# Side-chain swaps in a minibinder against inactive serine protease 54

The binder covered a surface of the peptidase S1 domain of human inactive serine protease 54 where strands and loops meet a helix near the domain's C-terminus. Aliphatic and aromatic side chains lie there among polar and charged ones.

Target sequence: VFYGPDPKEGLVSSMEFPWVVSLQDSQYTHLAFGCILSEFWVLSIASAIQNRKDIVVIVGISNMDPSKIAHTEYPVNTIIIHEDFDNNSMSNNIALLKTDTAMHFGNLVQSICFLGRMLHTPPVLQNCWVSGWNPTSATGNHMTMSVLRKIFVKDLDMCPLYKLQKTECGSHTKEETKTACLGDPGSPMMCQLQQFDLWVLRGVLNFGGETCPGLFLYTKVEDYSKWITSKAE

Starting minibinder, 86 residues: MELEEYLAELRARGELLRVESVPRRSGRNRYEVVLIVVPDPETGKYEFVQILYSEDRGPVVLRNAPTYRTREAAERELERVLRRLR

Predicted starting complex, target first:
Amino acid sequence: VFYGPDPKEGLVSSMEFPWVVSLQDSQYTHLAFGCILSEFWVLSIASAIQNRKDIVVIVGISNMDPSKIAHTEYPVNTIIIHEDFDNNSMSNNIALLKTDTAMHFGNLVQSICFLGRMLHTPPVLQNCWVSGWNPTSATGNHMTMSVLRKIFVKDLDMCPLYKLQKTECGSHTKEETKTACLGDPGSPMMCQLQQFDLWVLRGVLNFGGETCPGLFLYTKVEDYSKWITSKAE
Amino acid sequence: MELEEYLAELRARGELLRVESVPRRSGRNRYEVVLIVVPDPETGKYEFVQILYSEDRGPVVLRNAPTYRTREAAERELERVLRRLR
């Protein structure tokens, strides 16, 4: 039971995943997750933010209980939607957001690296996780905004959801739970390099499957590495 | 072969403004983290680049999102990462 007797495997502690942020509107309604790439730059999906003007980045969200943490927020002054984003197909569903001031890094707030260069042999990625708000039930798909969860996922070599270039599939495994719900849009999919103790950003969640456990699509960040570095000046 | 080609590309890209190397271990595996700052001649800005490598696996190049407007900014990022590795 995923939300049952083992909360450590389903919940994110304050020292885990310090690069996950909440993107919120001017009334502090959560729009999407994102991840910190550098002091000024956050990566997320285009579909959730394309028509927004007033976005704030909420950092240090590994415990979103307002009584237990002080939220630090950073207004966004620049939103860059991928030029080829197609809202109908959700192709090129990726966006960059620049904060007004540099985000202050510490134990709760850090950036994540991504693979920006093809090697002669691709590195092996293991132990992949996505994050999202805590699911309430498989039948309801209602999320509370108070606590982040982490969900173990597998990266699939062959994508049965064969729709989009530069997207790939992950799956929630049976071993996670039969009642596991999807990660939220824009949530980073984070994996470890096999021979190094280092987290790298694999993708950002595009859509989850309607079933839990099930399949989800993510935008593969590696395929956008040049776009990111050229746009995030 | 790929390692040598990659190193040649790094040298051909220009001046190395800062280079630091830190030995690391993950269980029984030994590897090295090489941190560099290089200019980006196309933009006039600076890159901070991390290279992880060992004899068994060859180099893995990691990128941070931005180029940096100043050399000092790229070197501050290098120093921040270096402190975490040590």

Structures and outcomes alike were computed, with each effect judged from a predicted interface and nothing measured in a laboratory. In each round, a script swapped binder residues in the best design so far, termed the reference, and the variant was compared with it.

## Round 1: p.Thr67Ser + p.Ala73Glu

Binder loop residue Thr67 grazed target Ala232 and Glu233, while Ala73, in helix 2, had no steady target contact. The variant showed improved predicted binding and became the reference. Ser67 hydrogen-bonded to the backbone of target Thr229 and formed a main-chain bond with Ala232, whereas Glu73 stayed unengaged. Better anchoring of the loop is a plausible cause, although neither swap was tested alone.

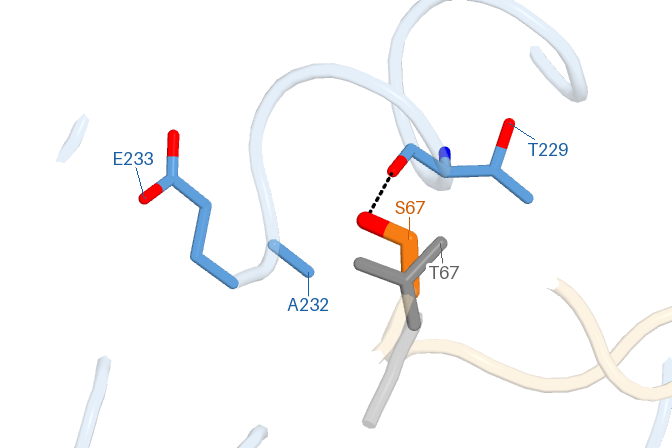
The p.Thr67Ser swap, with the old side chain gray, the new one orange, and target Thr229, Ala232 and Glu233 blue. The close-ups each come from a single predicted structure, whose polar contacts are dashed; the description keeps to bonds found in a majority of the models.

## Round 2: p.Ser26Pro + p.Ala65Pro

Binder Ser26, in strand 1, brushed target Gln195, Phe196 and Asp197, and loop residue Ala65 rested against target Leu37. Predicted binding by the variant resembled that of the reference, which was retained. Pro65 reached beyond target Leu37 to Trp41, Ile228 and Ala232, while Pro26 had no steady contact. A gain at one site may have offset a loss at the other.

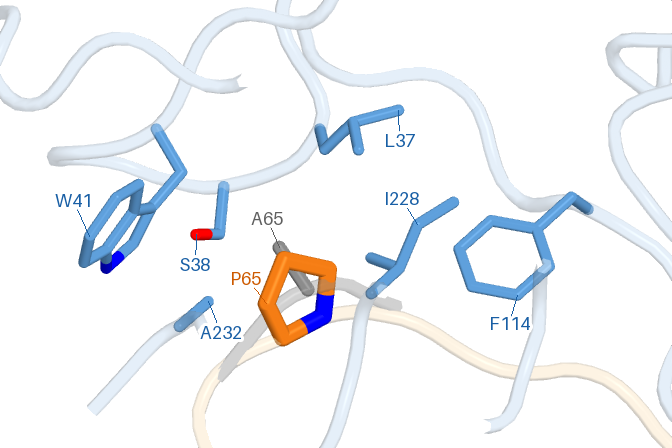
The p.Ala65Pro swap beside target Leu37, Trp41, Ile228 and Ala232.

## Round 3: p.Lys45Tyr + p.Leu62Phe

Binder Lys45, in strand 3, formed a salt bridge with target Glu233, and Leu62, in strand 4, lay against target Cys113 and Leu198. Computationally, the binder carrying both swaps bound far less favorably than the reference and was discarded. Tyr45 hydrogen-bonded to target Glu233, and Phe62 additionally reached target Phe114, Leu115, Leu193 and Val200. The lost charge pair or crowding by the phenyl ring may have outweighed the wider contact.

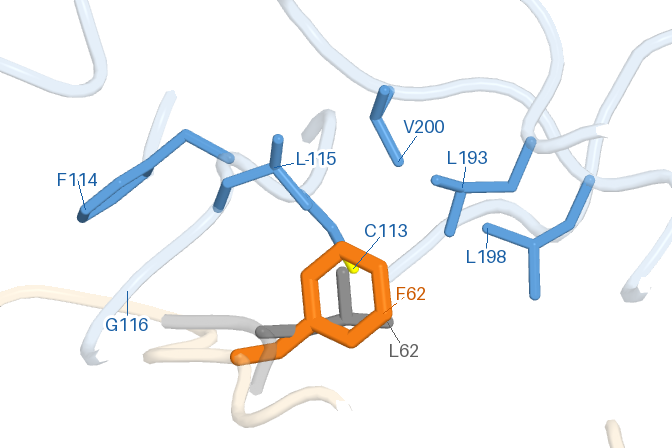
The p.Leu62Phe swap among target Cys113, Phe114, Leu115, Leu193, Leu198 and Val200.

## Round 4: p.Gln50Tyr + p.Arg57Tyr

Binder Gln50, in strand 3, touched target Val1, while loop residue Arg57 hydrogen-bonded to target Gln194 and leaned on Gln195. The variant was dropped, as it was predicted to bind far worse. Tyr50 met target Phe2, and Tyr57 kept target Gln195 but lost the hydrogen bond. Rigid rings may have fitted one or both sites less well than flexible polar chains.

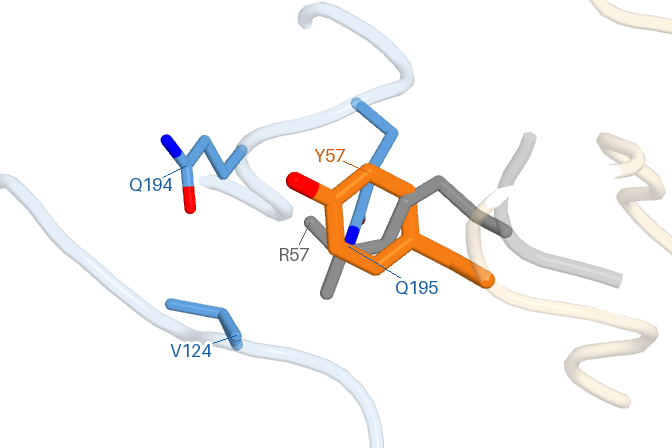
The p.Arg57Tyr swap near target Val124, Gln194 and Gln195.

## Round 5: p.Asn29Ser

Binder Asn29, in strand 2, sat against target Gln195. The variant showed essentially unchanged predicted binding and was not adopted. The shorter serine only skimmed that glutamine, while binder Ser26 gained a hydrogen bond to target Asp197. Close contact from position 29 thus appeared dispensable.

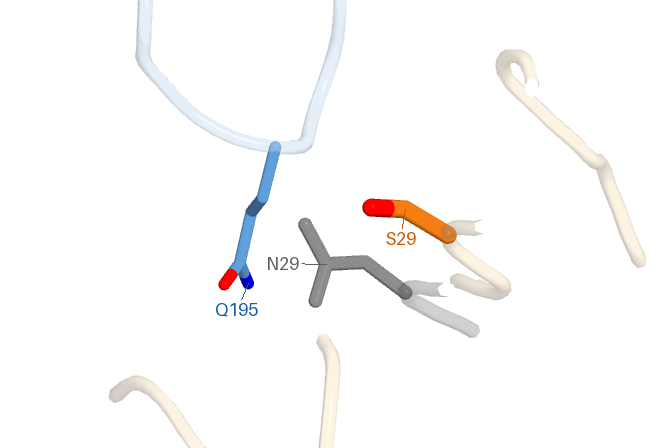
The p.Asn29Ser swap beside target Gln195.

## Round 6: p.Gln50Asn + p.Ala65Gln

Binder Gln50 and Ala65 contacted target Val1 and Leu37, respectively. Predicted binding by the variant trailed that of the reference, which stood. Asn50 still touched target Val1, but Gln65 exchanged target Leu37 for a hydrogen bond to Ser38. A polar amide may suit this largely hydrophobic patch poorly, though shortening residue 50 could also have contributed.

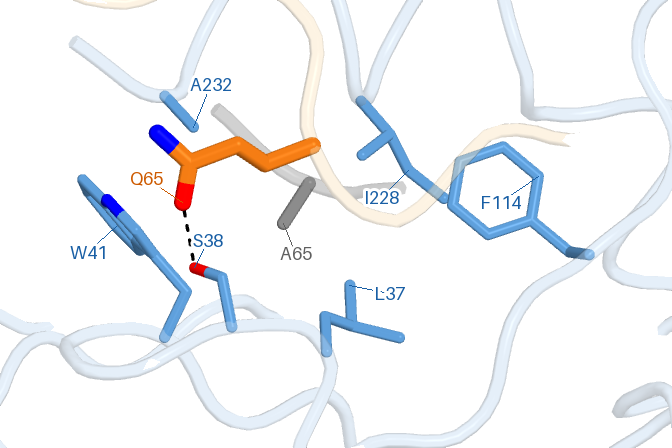
The p.Ala65Gln swap near target Leu37, Ser38 and Trp41.

## Round 7: p.Val33Ser + p.Gln50His

Binder Val33, in strand 2, made glancing contact with target Tyr3, and Gln50 lay against target Val1. Computationally, the binder carrying these swaps bound comparably to the reference and was set aside. Neither new residue engaged the target steadily, suggesting that these contacts with the domain's N-terminus contributed little.

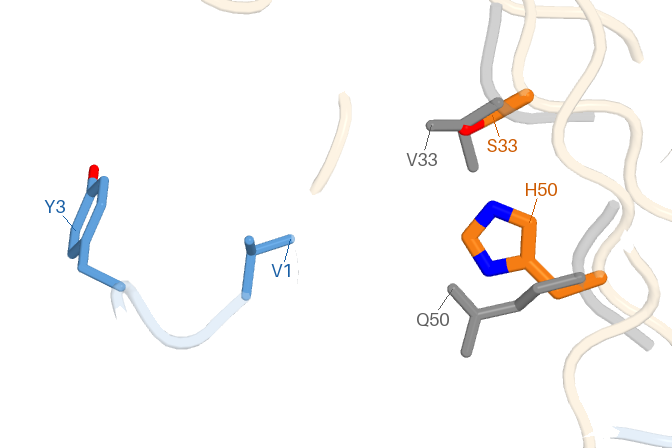
The p.Val33Ser + p.Gln50His swaps near target Val1 and Tyr3.

## Round 8: p.Asn64His + p.Ser67Ala

Binder Asn64, in strand 4, lightly touched target Phe114 and Thr229, while Ser67 bonded to the backbone of target Thr229 and Ala232. The variant brought neither predicted gain nor loss, leaving the reference in place. His64 made only faint contacts, and Ala67 formed a main-chain hydrogen bond with target Thr229. The serine hydroxyl therefore seemed replaceable here, perhaps because the backbone could still anchor the loop.

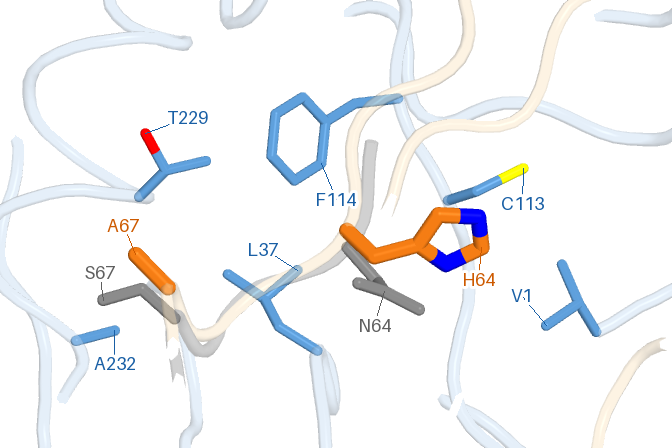
The p.Asn64His + p.Ser67Ala swaps near target Cys113, Phe114, Thr229 and Ala232.

## Round 9: p.Asn64Met + p.Pro66Thr

Binder Asn64 grazed target Phe114 and Thr229, and loop residue Pro66 rested on target Ser38. The variant showed reduced predicted binding and was rejected. Met64 reached target Val1, while Thr66 hydrogen-bonded to target Ser38 and touched Glu233. Removing proline may have loosened the loop, although its effect could not be separated from that of the methionine.

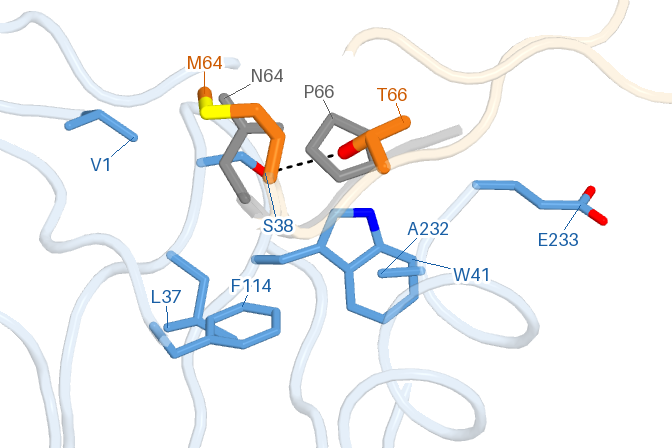
The p.Asn64Met + p.Pro66Thr swaps near target Val1, Ser38 and Glu233.

## Round 10: p.Asn29Ser + p.Ala65Pro

Binder Asn29 lay against target Gln195, and Ala65 against target Leu37. Predicted binding by the variant far surpassed that of the reference, and both swaps were carried forward. Pro65 nestled among target Leu37, Trp41, Phe114, Ile228 and Ala232, with its backbone hydrogen-bonded to Ser38, whereas Ser29 scarcely reached target Gln195.

Since p.Asn29Ser alone had been neutral, proline probably drove the gain by filling this hydrophobic patch and stiffening the loop, though the swaps may have cooperated. On that reading, p.Ser26Pro had masked the benefit in round 2.

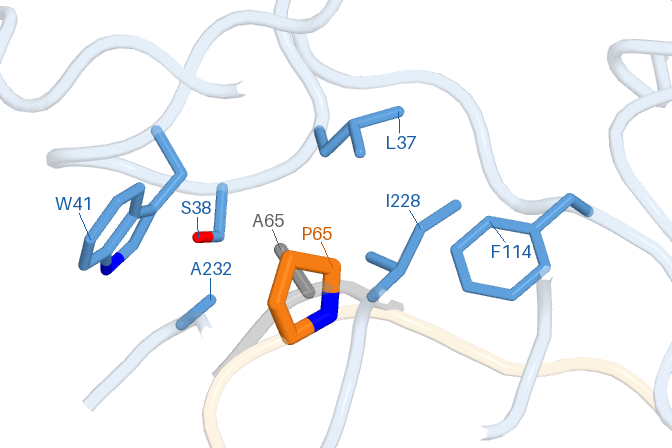
The p.Ala65Pro swap among target Leu37, Ser38, Trp41, Phe114, Ile228 and Ala232.

## Round 11: p.Val61Glu + p.Pro65Ala

Binder Val61, in strand 4, paired its backbone with target Gly116 and touched Met118 and Leu119, while Pro65 occupied the hydrophobic patch. Computationally, the binder carrying both swaps bound less favorably than the reference and was not kept. Glu61 preserved valine's contacts and added a hydrogen bond to the backbone of target Met118, but Ala65 retained only target Leu37 and Ser38. Losing the ring was a likely cause, possibly compounded by placing a charge beside nonpolar residues.

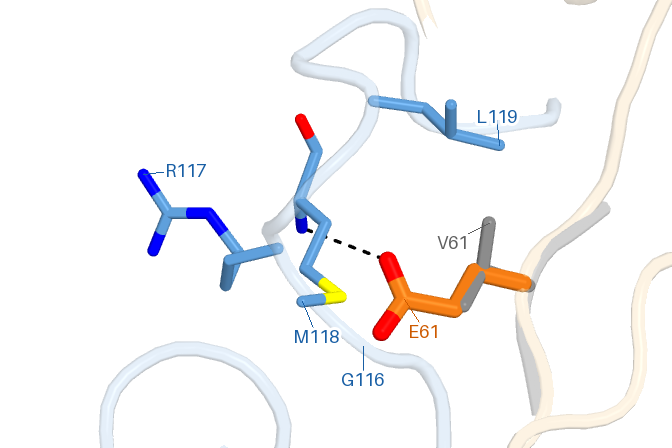
The p.Val61Glu swap beside target Gly116, Arg117, Met118 and Leu119.

## Round 12: p.Arg63Val

Binder Arg63, in strand 4, shared a main-chain hydrogen bond with target Phe114 and lay across Phe114, Met118 and Thr229. The variant was dropped for weaker predicted binding. Val63 kept the bond and most contacts but touched target Gly116 instead of Met118. Arginine's long side chain probably covered surface that a short, branched one could not.

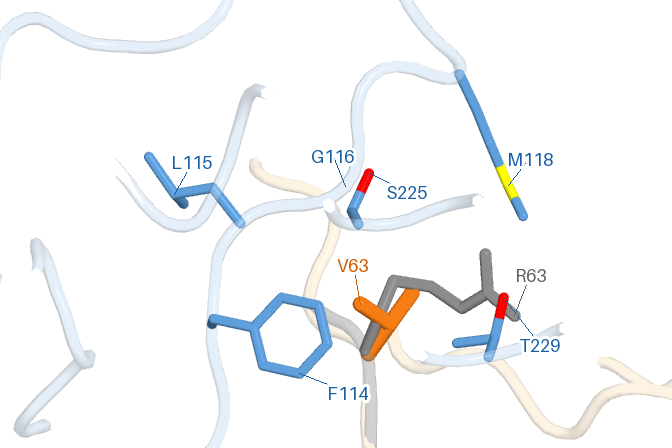
The p.Arg63Val swap near target Phe114, Gly116, Met118 and Thr229.

## Round 13: p.Glu42Arg + p.Asn64Pro

Binder loop residue Glu42 formed a salt bridge with target Lys226. In this reference, binder Asn64 hydrogen-bonded to the backbone of target Leu37 and Ile112 and touched Cys113. The variant showed greatly reduced predicted binding and was discarded. It could not be placed reliably on the target, so its contacts were unknown. On chemical grounds, arginine could repel the lysine, and proline would remove the bonding amide and might distort strand 4.

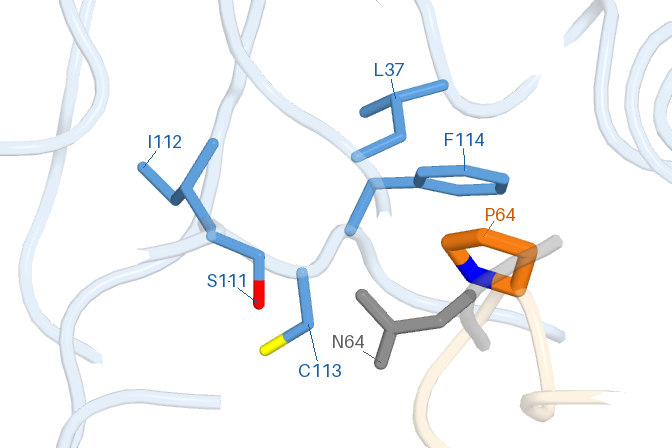
The p.Asn64Pro swap with target Leu37, Ile112 and Cys113.

## Round 14: p.Gln50Tyr + p.Val61Phe

Binder Gln50 now only brushed target Val1, while Val61 sat against target Gly116, Met118 and Leu119. Predicted binding by the variant fell far behind that of the reference, which was retained. Tyr50 reached target Cys113, and Phe61 kept its backbone bond but lay against only target Leu119. Aromatic bulk may have disturbed the fit around strand 4, although either swap could have been responsible.

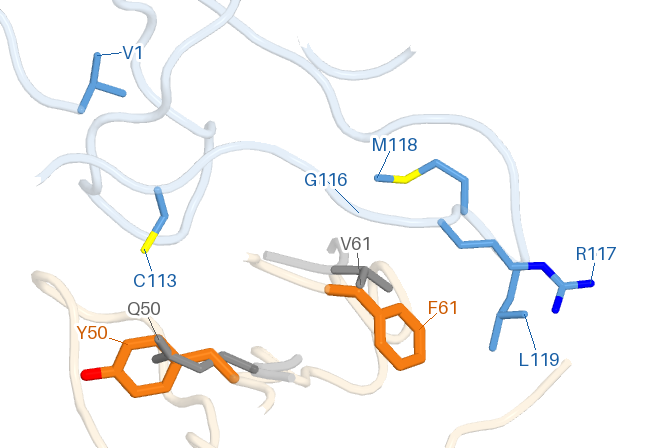
The p.Gln50Tyr + p.Val61Phe swaps near target Val1, Cys113, Gly116, Met118 and Leu119.

## Round 15: p.Tyr53Val

Binder Tyr53, in strand 3, made marginal contact with target Phe196. Computationally, the binder carrying valine bound comparably to the reference and was not adopted. Val53 touched the same residue just as lightly, suggesting that the tyrosine ring added little to the interface.

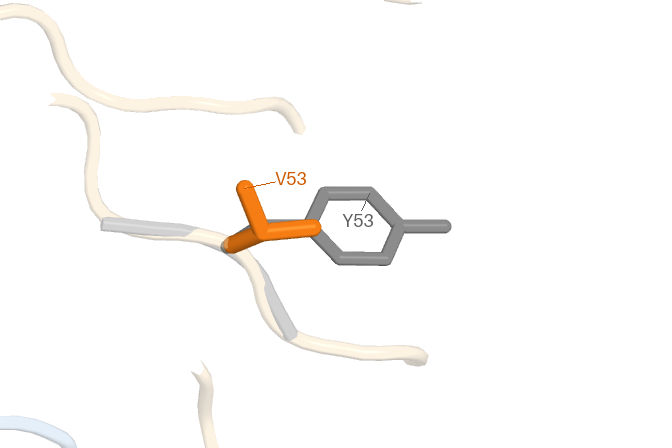
The p.Tyr53Val swap, with no target residue near enough to be drawn.

## Round 16: p.Pro66Ala

Binder Pro66 rested against target Glu233 in this reference. The variant was rejected, with far weaker predicted binding. Ala66 merely skimmed target Thr229 and Ala232, and binder Lys45 also lost its packing against target Glu233. This single swap suggested that the proline ring supplied both contact and a loop shape suited to the target's C-terminal end, consistent with round 9.

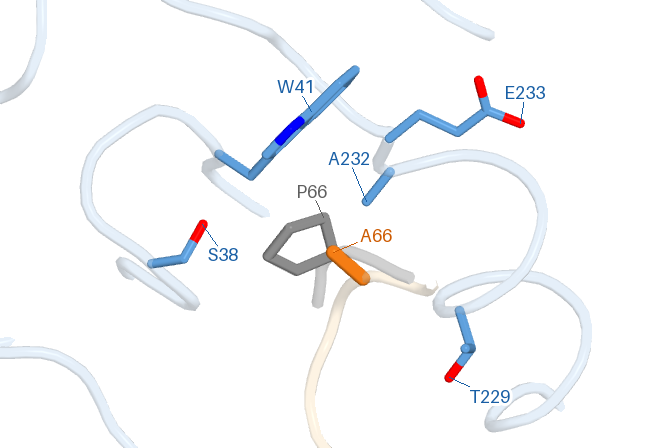
The p.Pro66Ala swap near target Thr229, Ala232 and Glu233.

## Round 17: p.Gln50His + p.Tyr53Glu

Binder Gln50 and Tyr53 grazed target Val1 and Phe196, respectively. The variant showed reduced predicted binding and was set aside. His50 touched target Phe2 and hydrogen-bonded to Tyr3, while Glu53 remained at the fringe of target Phe196. Because His50 and Val53 had been tolerated in other variants, the new charge was a plausible but unproven cause.

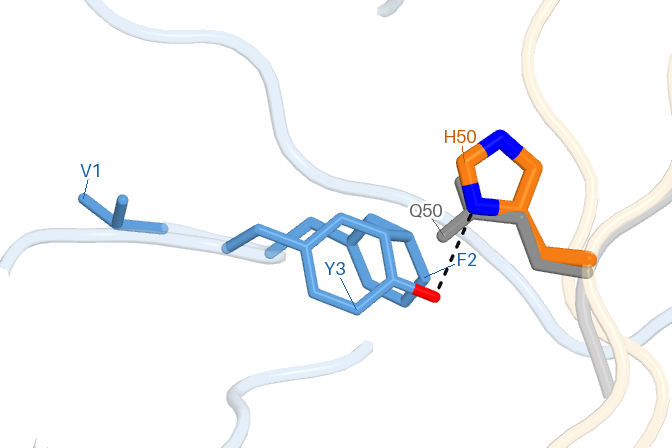
The p.Gln50His swap beside target Val1, Phe2 and Tyr3.

## Round 18: p.Glu47Asp

Binder Glu47, in strand 3, lightly touched target Thr229. Predicted binding by the variant surpassed that of the reference, and the swap was kept. Asp47 carried the same charge on a shorter chain and only brushed target Met118. Nothing was gained elsewhere, so the contacts did not explain the improvement.

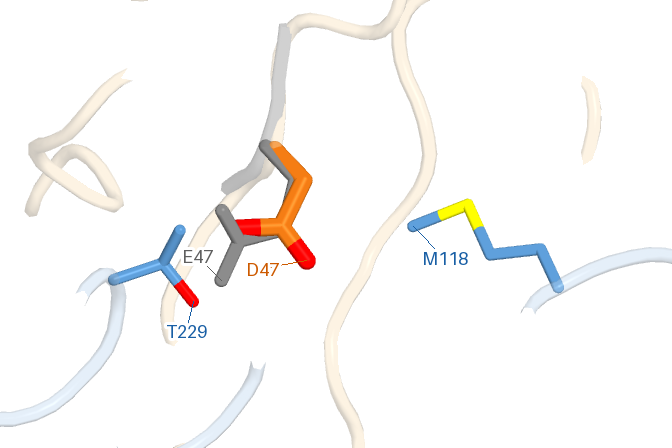
The p.Glu47Asp swap near target Met118 and Thr229.

## The resulting design

The best design overall emerged from round 18 and carried p.Asn29Ser + p.Glu47Asp + p.Ala65Pro + p.Thr67Ser + p.Ala73Glu. It was predicted to bind far better than the starting design, with a confidently modelled interface.

Final sequence: MELEEYLAELRARGELLRVESVPRRSGRSRYEVVLIVVPDPETGKYDFVQILYSEDRGPVVLRNPPSYRTREEAERELERVLRRLR

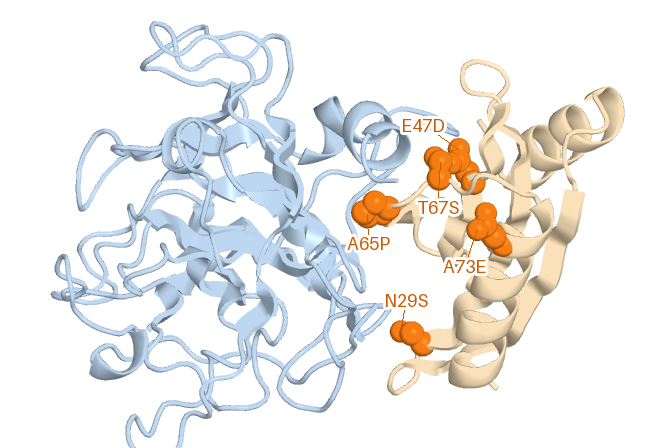
The whole final complex, with the target pale blue, the binder pale orange and side chains that differ from the start as orange spheres.

## What the predictions favored

Binder strand 4 and the following loop carried the core of the interface. Binder Val61 and Arg63 paired with the backbone of target Gly116 and Phe114, while binder Leu62 covered target Cys113 and Leu198. The predictions favored aliphatic residues at 61 and 62 and a long side chain at 63, with a polar residue at 64 and a small one at 67. Most clearly, they favored consecutive prolines: binder Pro65 in the hydrophobic patch around target Leu37, Phe114 and Ile228, and binder Pro66 beside target Ala232.

Around this core, binder Tyr31 and Leu52 lay against target Phe196, and binder Ser26 hydrogen-bonded to target Asp197. Complementary charges lined the edge, with binder Asp40 and Glu42 facing target Lys226 and binder Lys45 facing target Glu233. Aspartate was preferred to glutamate at binder position 47.

The predictions argued directly against alanine at binder position 66 and valine at 63. On the less certain evidence of paired swaps, they also disfavored tyrosine or phenylalanine as tried at 45, 50, 57, 61 and 62, glutamate at 53 or 61, glutamine at 65, and arginine at 42 together with proline at 64. Added contacts alone were a poor guide to predicted binding.